# Shaping a nanobody for a cyclophilin-like domain

The target is a cyclophilin TM1367-like domain-containing protein from unclassified Acidobacteriota.

Target sequence: MSGKDATVASERAIRIEADGTRVYAILAATPTADAVWDALPLHGAAQRWGEEVYFDVALKLPLEPEARAEVAVGDLGYWPQGPAIALFFGPTPASPGTTPVAASPVNVFGRITGDATRLARVRAGGKVRLTRLEG

Starting nanobody, numbered sequentially along the chain: ELQLVESGGGLVQAGGSLTVSCAASGSLFGIVSMGWSRQAPGKERELVAEIVFPGYPTYADTVKGRFTISRDNAKNTLYLQMNSLKPEDTAMYYCAAKRYDSTTRKFKTYWGQGTQVTVSG

In silico complex, binder last:
């Protein structure tokens, strides 16, 4: 019986360009991440909510069982009420402390690989674009 | 500490319009949404409309197109404009607000005492 690779490292990297700031992220292995990947490129106008940048998307996706409001710095979340994609880089108006808190549960579908706090300079109305990082 | 006070309820004829208001006072820090729920005699309280901040309104199917929720941030006041009122809209209308509670790690709902809307005809 041949050994089976229990984990196949399938790294789906994306480029995030937001109001002149460029960061990169790795997508998780979730249904939301699959749908986002298949829909790339995605773009919109940045909105700010504390240390969160978000933009509206046309993707209508269900909330996943693991959805939560408390997330980590660098997380990418899908928020069904927009619907929107959110880039978390610090506390939000819902945060009691330093941990990012979404306004309601989000599907976390990826994570920024570098310094997510660089998104602090993104202004409301700035252009946001997510693209597959190929080769 | 957070207080929600509704006003503007009353008697109105079917087909008429009414605006109810909710004045919020005290500690407003951390409020992520405000909304309206209603309860008719013998029925469970039901969500009517909600604004998730900064401005994502949602409506129950039974009121969509007839009711409009809005907020005046300068006055910390939530409004529900109710048009084309029907007898089945008769209920006590409650203002609600949600805030993340770090102690329980859950969103907590705060309620006002309600304002009565009665639609005749």
């Amino acid at each position: 019986m041949s050994g089976k690779d229990a984990t196949v490292a399938s790294e789906r990297a994306i480029r995030i360009e937001a109001d002149g700031t460029r960061v990169y992220a790795i997508l998780a292995a979730t249904p939301t991440a699959d749908a986002v990947w298949d829909a790339l490129p995605l773009h919109g106008a940045a909105q700010r909510w504390g240390e969160e940048v978000y933009f509206d998307v046309a993707l209508k996706l269900p909330l996943e069982p693991e959805a939560r409001a408390e997330v980590a710095v660098g997380d990418l979340g899908y928020w069904p009420q927009g619907p929107a994609i959110a880039l978390f880089f610090g506390p939000t108006p819902a945060s009691p402390g330093t941990t990012p808190v979404a306004a309601s549960p989000v599907n976390v579908f990826g994570r920024i690989t570098g310094d997510a706090t660089r998104l602090a300079r993104v202004r409301a109305g700035g252009k946001v674009r997510l693209t597959r990082l190929e080769g | 500490e957070l207080q929600l006070v509704e006003s503007g309820g009353g008697l109105v004829q079917a087909g008429g319009s009414l605006t109810v208001s909710c004045a919020a006072s005290g500690s407003l820090f951390g409020i992520v949404s405000m909304g309206w729920s209603r309860q008719a005699p013998g029925k469970e309280r039901e969500l009517v409309a909600e604004i998730v901040f900064p401005g994502y309104p949602t409506y129950a199917d039974t009121v969509k197109g007839r009711f409009t929720i809005s907020r005046d941030n300068a006055k910390n006041t939530l409004y529900l404009q109710m048009n084309s009122l029907k007898p089945e809209d008769t209920a006590m209308y409650y203002c609600a607000a949600k805030r993340y509670d770090s102690t329980t790690r859950k969103f907590k709902t705060y309620w006002g005492q309600g304002t009565q809307v009665t639609v005749s005809g």

All structures and outcomes here are computed predictions, and none has been confirmed by experiment.

## The CDR2 face

Trial 1: What does V52F do in the binder's CDR2?

Result: Predicted binding is stronger, and this becomes the parent sequence. Val52 rests against target Trp79 alone, whereas Phe52 also reaches Gln81. Nearby, binder Pro54 gains contacts with target Trp49 and Ala103, plus a backbone hydrogen bond to target Tyr54. The larger ring probably helps seat the whole loop.

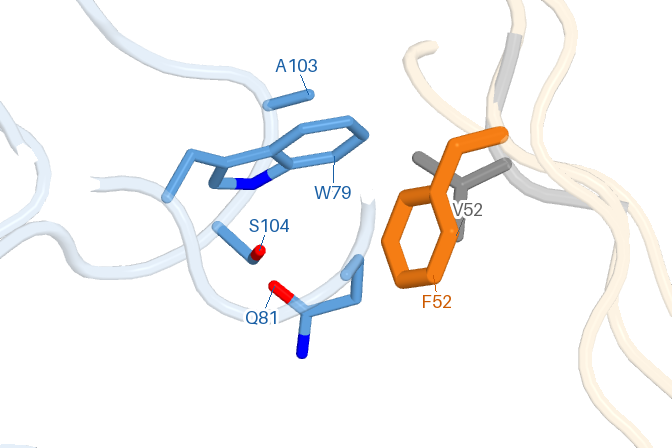
V52F beside target Trp79 and Gln81, with the old side chain gray, the new one orange and target residues blue. The close-ups each come from a single predicted structure, whose polar contacts are dashed; the text goes by what most predictions agree on, which may be fewer bonds.

Trial 2: How does F52T fare at the same position?

Result: It is predicted to be severely damaging. The model cannot place the variant reliably, and Phe52 stays. Small, polar threonine probably cannot replace the ring's broad contact with target Trp79 and Gln81.

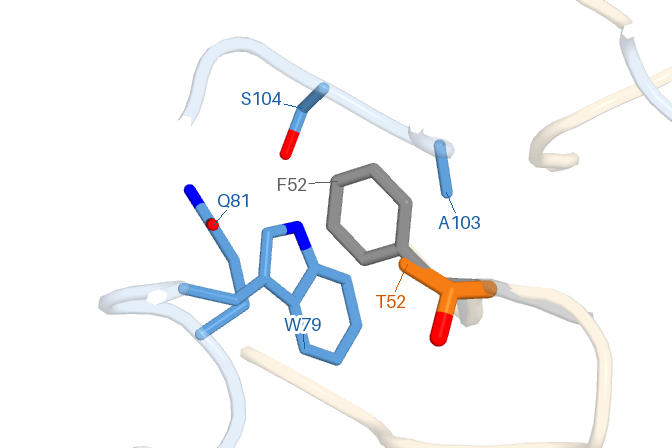
F52T overlaid on the parent pose, near target Trp79 and Gln81.

## CDR1 and its neighbouring loops

Trial 3: What follows from G30W+P54V+F107M, one change in each CDR?

Result: Predicted binding is far weaker, so the set is dropped. In the parent sequence, Gly30 grazes target Pro93 and Ala94, Pro54 nestles among the target's aromatic rings, and Phe107 covers target Ala69, Ala103 and Ser104. The variant has no dependable modelled arrangement, and no single change can be blamed.

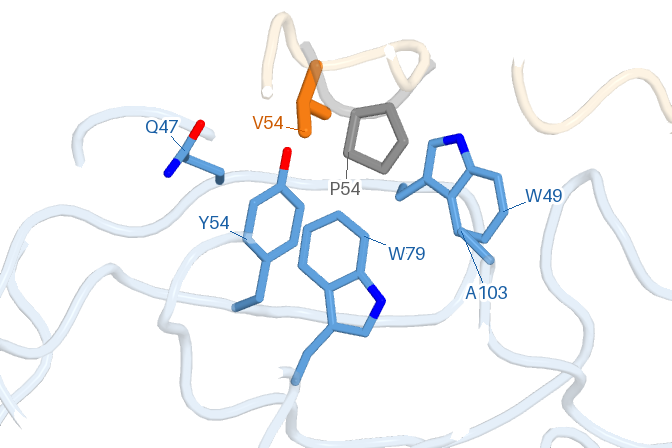
P54V overlaid on the parent pose, near target Trp49, Tyr54 and Trp79.

Trial 4: Does F29N in CDR1 make a difference?

Result: The change is predicted to be tolerated, with no clear gain, and is not kept. Phe29 only brushes target Ser95, and Asn29 has no lasting contact, which suggests a peripheral position. Binder Pro54 loses its packing against target Tyr54 at no apparent cost.

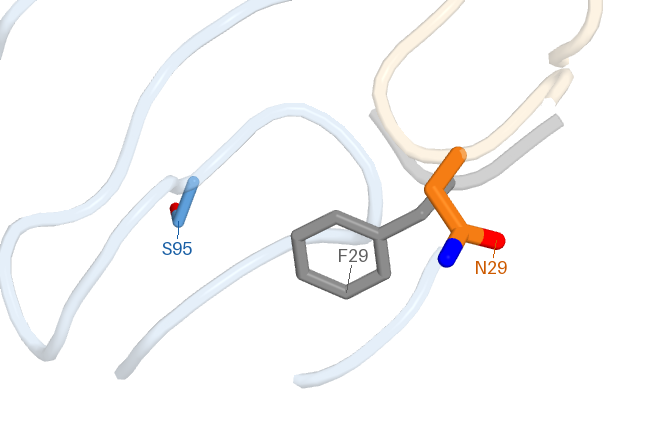
F29N with target Ser95.

Trial 5: What about G30F+P54G+F107M, across the three loops?

Result: This set is predicted to destabilize the complex greatly and is discarded. No trustworthy placement emerges. Glycine removes the rigid Pro54 ring from target Trp49 and Tyr54, which might loosen CDR2, but bulk at binder position 30 or the loss of Phe107 could also be responsible.

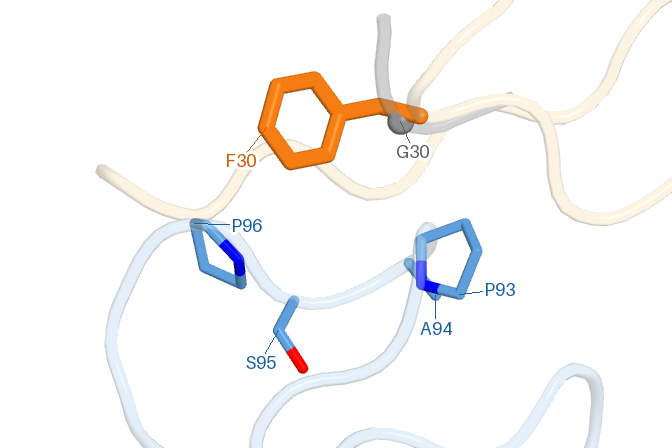
G30F overlaid on the parent pose, near target Pro93 and Ala94.

Trial 6: How does the complex respond to F29Y+F52V+F107Y?

Result: Predicted binding is much weaker, and the parent sequence stands. The variant's contacts are uncertain. Valine removes the ring that meets target Trp79, and Tyr107 adds a hydroxyl near the target's alanines, while binder position 29 has little contact to lose. Their effects cannot be separated here.

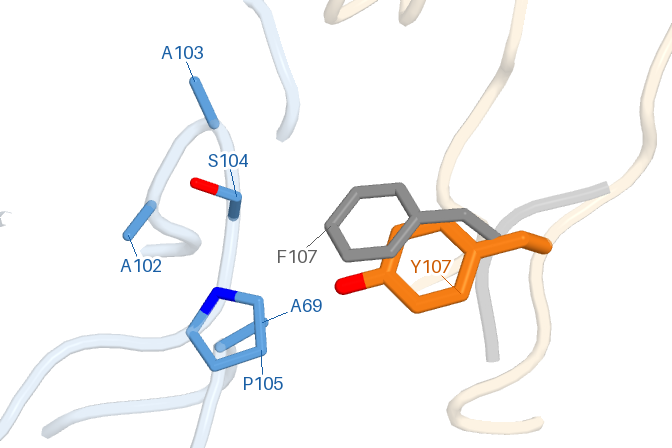
F107Y overlaid on the parent pose, near target Ala69, Ala103 and Ser104.

Trial 7: What is the effect of V32A in CDR1?

Result: It is predicted to be advantageous and is carried forward. Val32 touches target Ala94 and Ala103, while Ala32 keeps only Ala103. Meanwhile binder Phe52 gains contact with target Ala103, and binder Tyr100 with target Pro96. A smaller side chain may let the neighbouring loops settle closer.

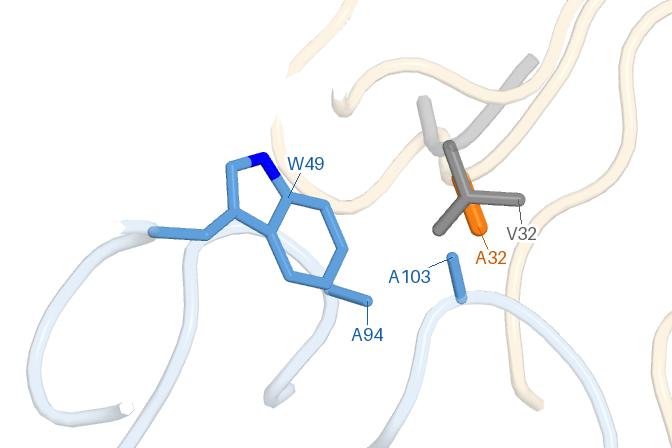
V32A with target Trp49, Ala94 and Ala103.

## Across the three loops

Trial 8: What does F52Y+P54L+Y56H do within CDR2?

Result: The combination is predicted to be highly damaging and is set aside. All three original residues lean on target Trp79, and binder Tyr56 also hydrogen-bonds to target Asp56. The variant cannot be positioned with confidence, perhaps because so much of one closely fitted surface changes at once.

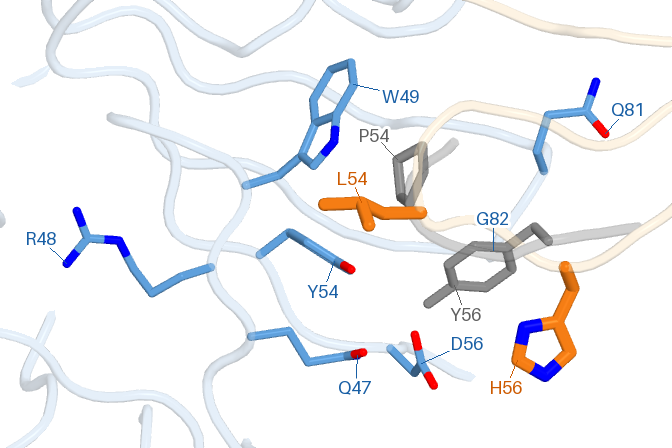
Y56H and P54L overlaid on the parent pose, near target Trp49, Tyr54 and Asp56.

Trial 9: How does F29S+P57I+S102A fare, spanning CDR1, CDR2 and CDR3?

Result: Together these changes are predicted to stabilize the complex, and all enter the parent sequence. Ser29 gives up a faint touch on target Ser95, and binder position 57 has no stable contact before or after. Ser102 skims target Etc-free loop residues Glu70 and Pro96, and Ala102 only Pro96. Binder Phe52 and Pro54 lose contact with target Ala103 and Trp79, respectively. The contacts do not explain the gain.

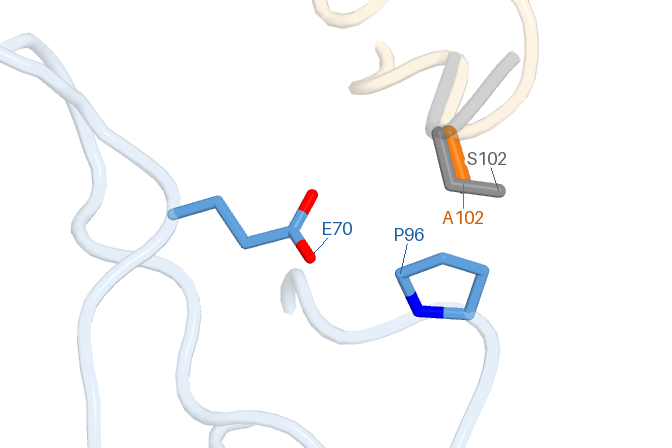
S102A with target Glu70 and Pro96.

Trial 10: What happens with P54M in CDR2?

Result: Predicted binding is about the same, so Pro54 remains. Methionine preserves the packing against target Trp49, Tyr54 and Ala103 and the backbone hydrogen bond. It also reaches target Trp79, while binder Phe53 loses target Trp49. Proline's rigidity therefore seems dispensable.

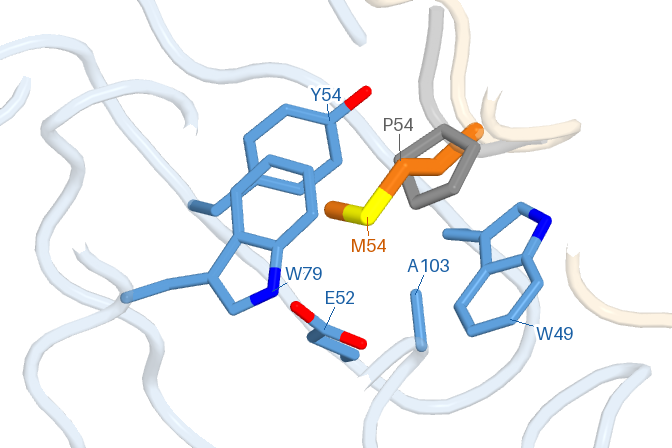
P54M with target Trp49, Tyr54, Trp79 and Ala103.

Trial 11: What does A32V, restoring the starting CDR1 residue, do?

Result: Predicted binding is weaker, and Ala32 is retained. Valine adds target Trp49 and Ala94 to its Ala103 contact, but binder Phe53 loses target Trp49 and binder Tyr100 loses target Pro96. The extra local packing appears to come at the expense of these aromatic residues.

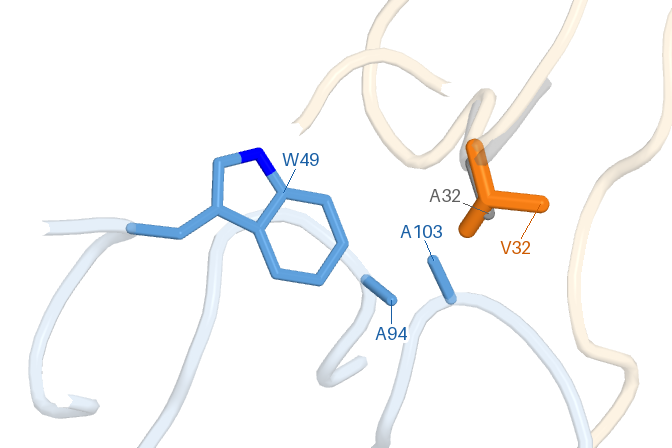
A32V with target Trp49, Ala94 and Ala103.

Trial 12: What comes of A32G+A102Y+F107W in CDR1 and CDR3?

Result: The set is predicted to destabilize the complex severely and is not adopted. Glycine removes the methyl group facing target Ala103, while larger side chains replace those near target Pro96 and Ala69. Lost packing and crowding are both plausible, but there is no reliable structure to tell them apart.

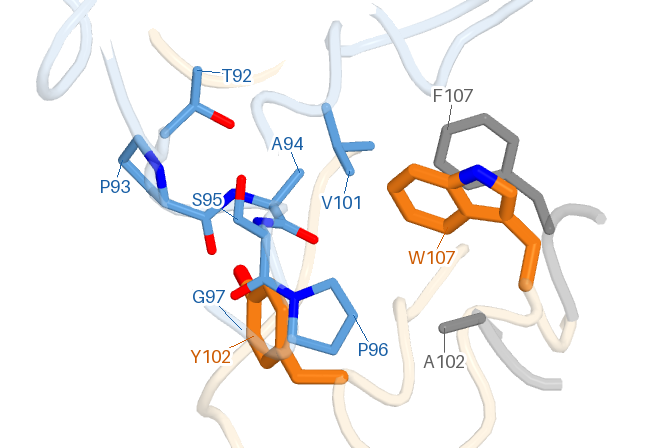
F107W and A102Y overlaid on the parent pose, with target Pro93, Pro96 and Val101.

## The aromatic positions of CDR2 and CDR3

Trial 13: How does F52V behave on its own?

Result: Predicted binding is far weaker, so Phe52 stays. Valine holds on to target Trp79 but gives up Gln81 and Ser104. Binder Pro54 loses its hydrogen bond to target Tyr54 and its contact with target Ala103, and binder Tyr56 loses its hydrogen bond to target Gln47. Again, the ring seems to support its neighbours.

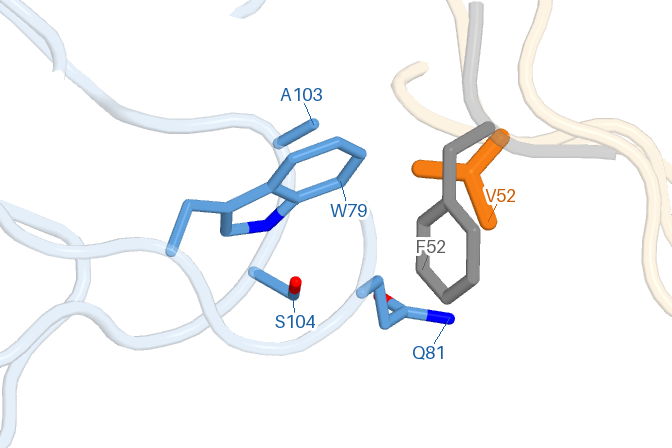
F52V with target Trp79, Gln81 and Ser104.

Trial 14: And what does F52S do?

Result: It is predicted to be very damaging and is rejected. Serine likewise keeps only target Trp79, and the bond from binder Tyr56 to target Gln47 disappears. Binder Pro54 gains contact with Trp79, apparently too little to make up for the missing ring.

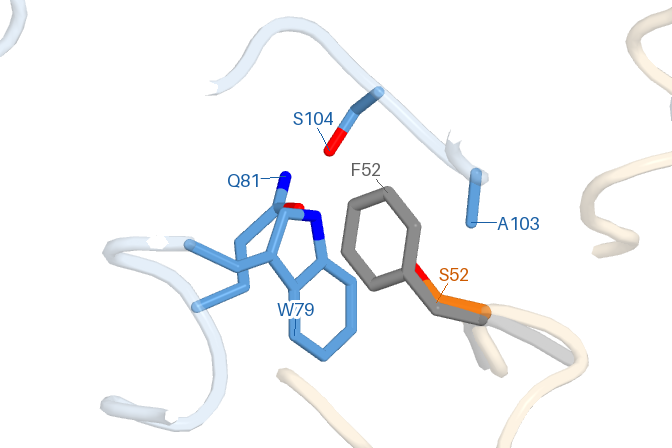
F52S with target Trp79, Gln81 and Ser104.

Trial 15: What is the effect of Y100I in CDR3?

Result: This change is predicted to destabilize the complex greatly, and Tyr100 is kept. Tyrosine lies against target Ala69, Glu70, Pro96 and Val101 and hydrogen-bonds to Glu70. Isoleucine has neither a flat ring nor a hydroxyl, which may be why no convincing complex is modelled.

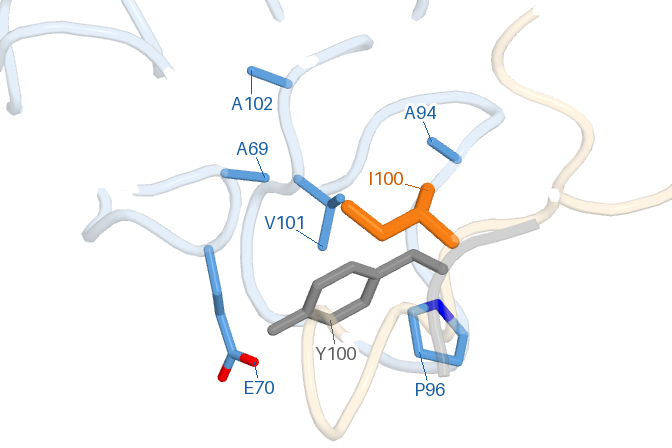
Y100I overlaid on the parent pose, near target Glu70, Pro96 and Val101.

Trial 16: How does F53V+P54S+Y56L fare in CDR2?

Result: Predicted binding is much weaker, leaving the parent sequence unchanged. Binder Phe53 and Pro54 both meet target Trp49, and binder Tyr56 makes hydrogen bonds to target Gln47 and Asp56 that a leucine side chain cannot form. The variant's placement is uncertain, and any of the three changes could contribute.

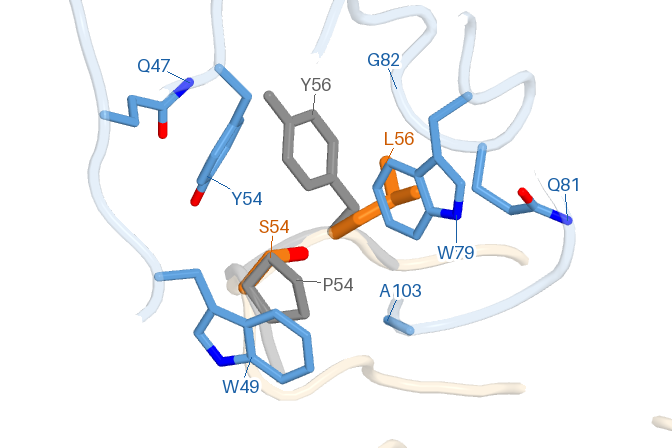
Y56L and P54S overlaid on the parent pose, near target Gln47, Trp49 and Tyr54.

Trial 17: What does F107V do in CDR3?

Result: It is predicted to be severely damaging, so Phe107 remains. No credible docking is found. Valine is probably too short to span target Ala69, Ala103 and Ser104 as the phenyl ring does.

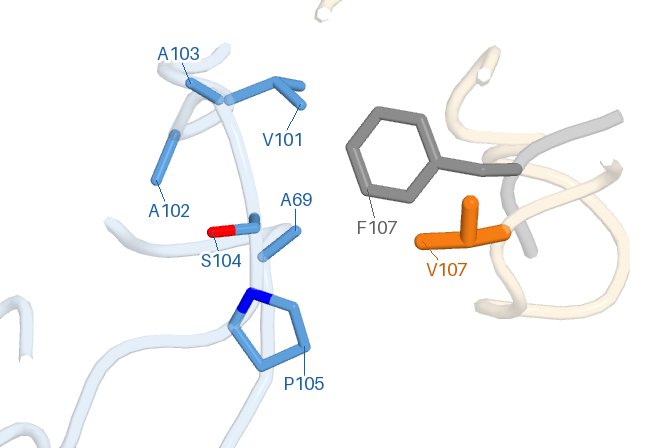
F107V overlaid on the parent pose, near target Ala69, Ala103 and Ser104.

## The interface as a whole

The best design carries F29S+V32A+V52F+P57I+S102A. Its interface is modelled with confidence, and its predicted binding is far stronger than that of the starting nanobody.

Final sequence: ELQLVESGGGLVQAGGSLTVSCAASGSLSGIASMGWSRQAPGKERELVAEIFFPGYITYADTVKGRFTISRDNAKNTLYLQMNSLKPEDTAMYYCAAKRYDATTRKFKTYWGQGTQVTVSG

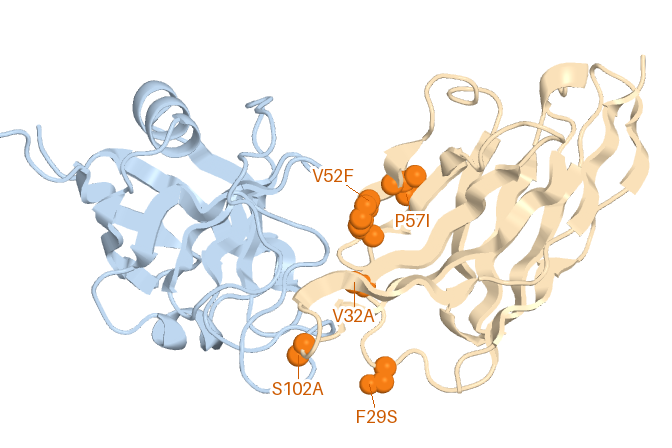
The final complex, with the target pale blue, the binder pale orange and side chains that differ from the start as orange spheres.

The predictions favor aromatic binder residues on two target patches. In CDR2, Phe52 covers target Trp79 and Gln81. In CDR3, Tyr100 combines packing with a hydrogen bond to target Glu70, and Phe107 lies over small residues in the target's loops. Binder Phe53 and the hydrogen-bonding Tyr56 also look worth keeping, although neither is changed alone.

Binder position 54 accepts nonpolar proline or methionine against the target's aromatic rings, and position 32 favors alanine over valine. Ser29, Ile57 and Ala102 make little contact and are supported only as a group. The predictions argue against small residues at position 52, branched aliphatic replacements for Tyr100 or Phe107, and replacing several contacting residues at once.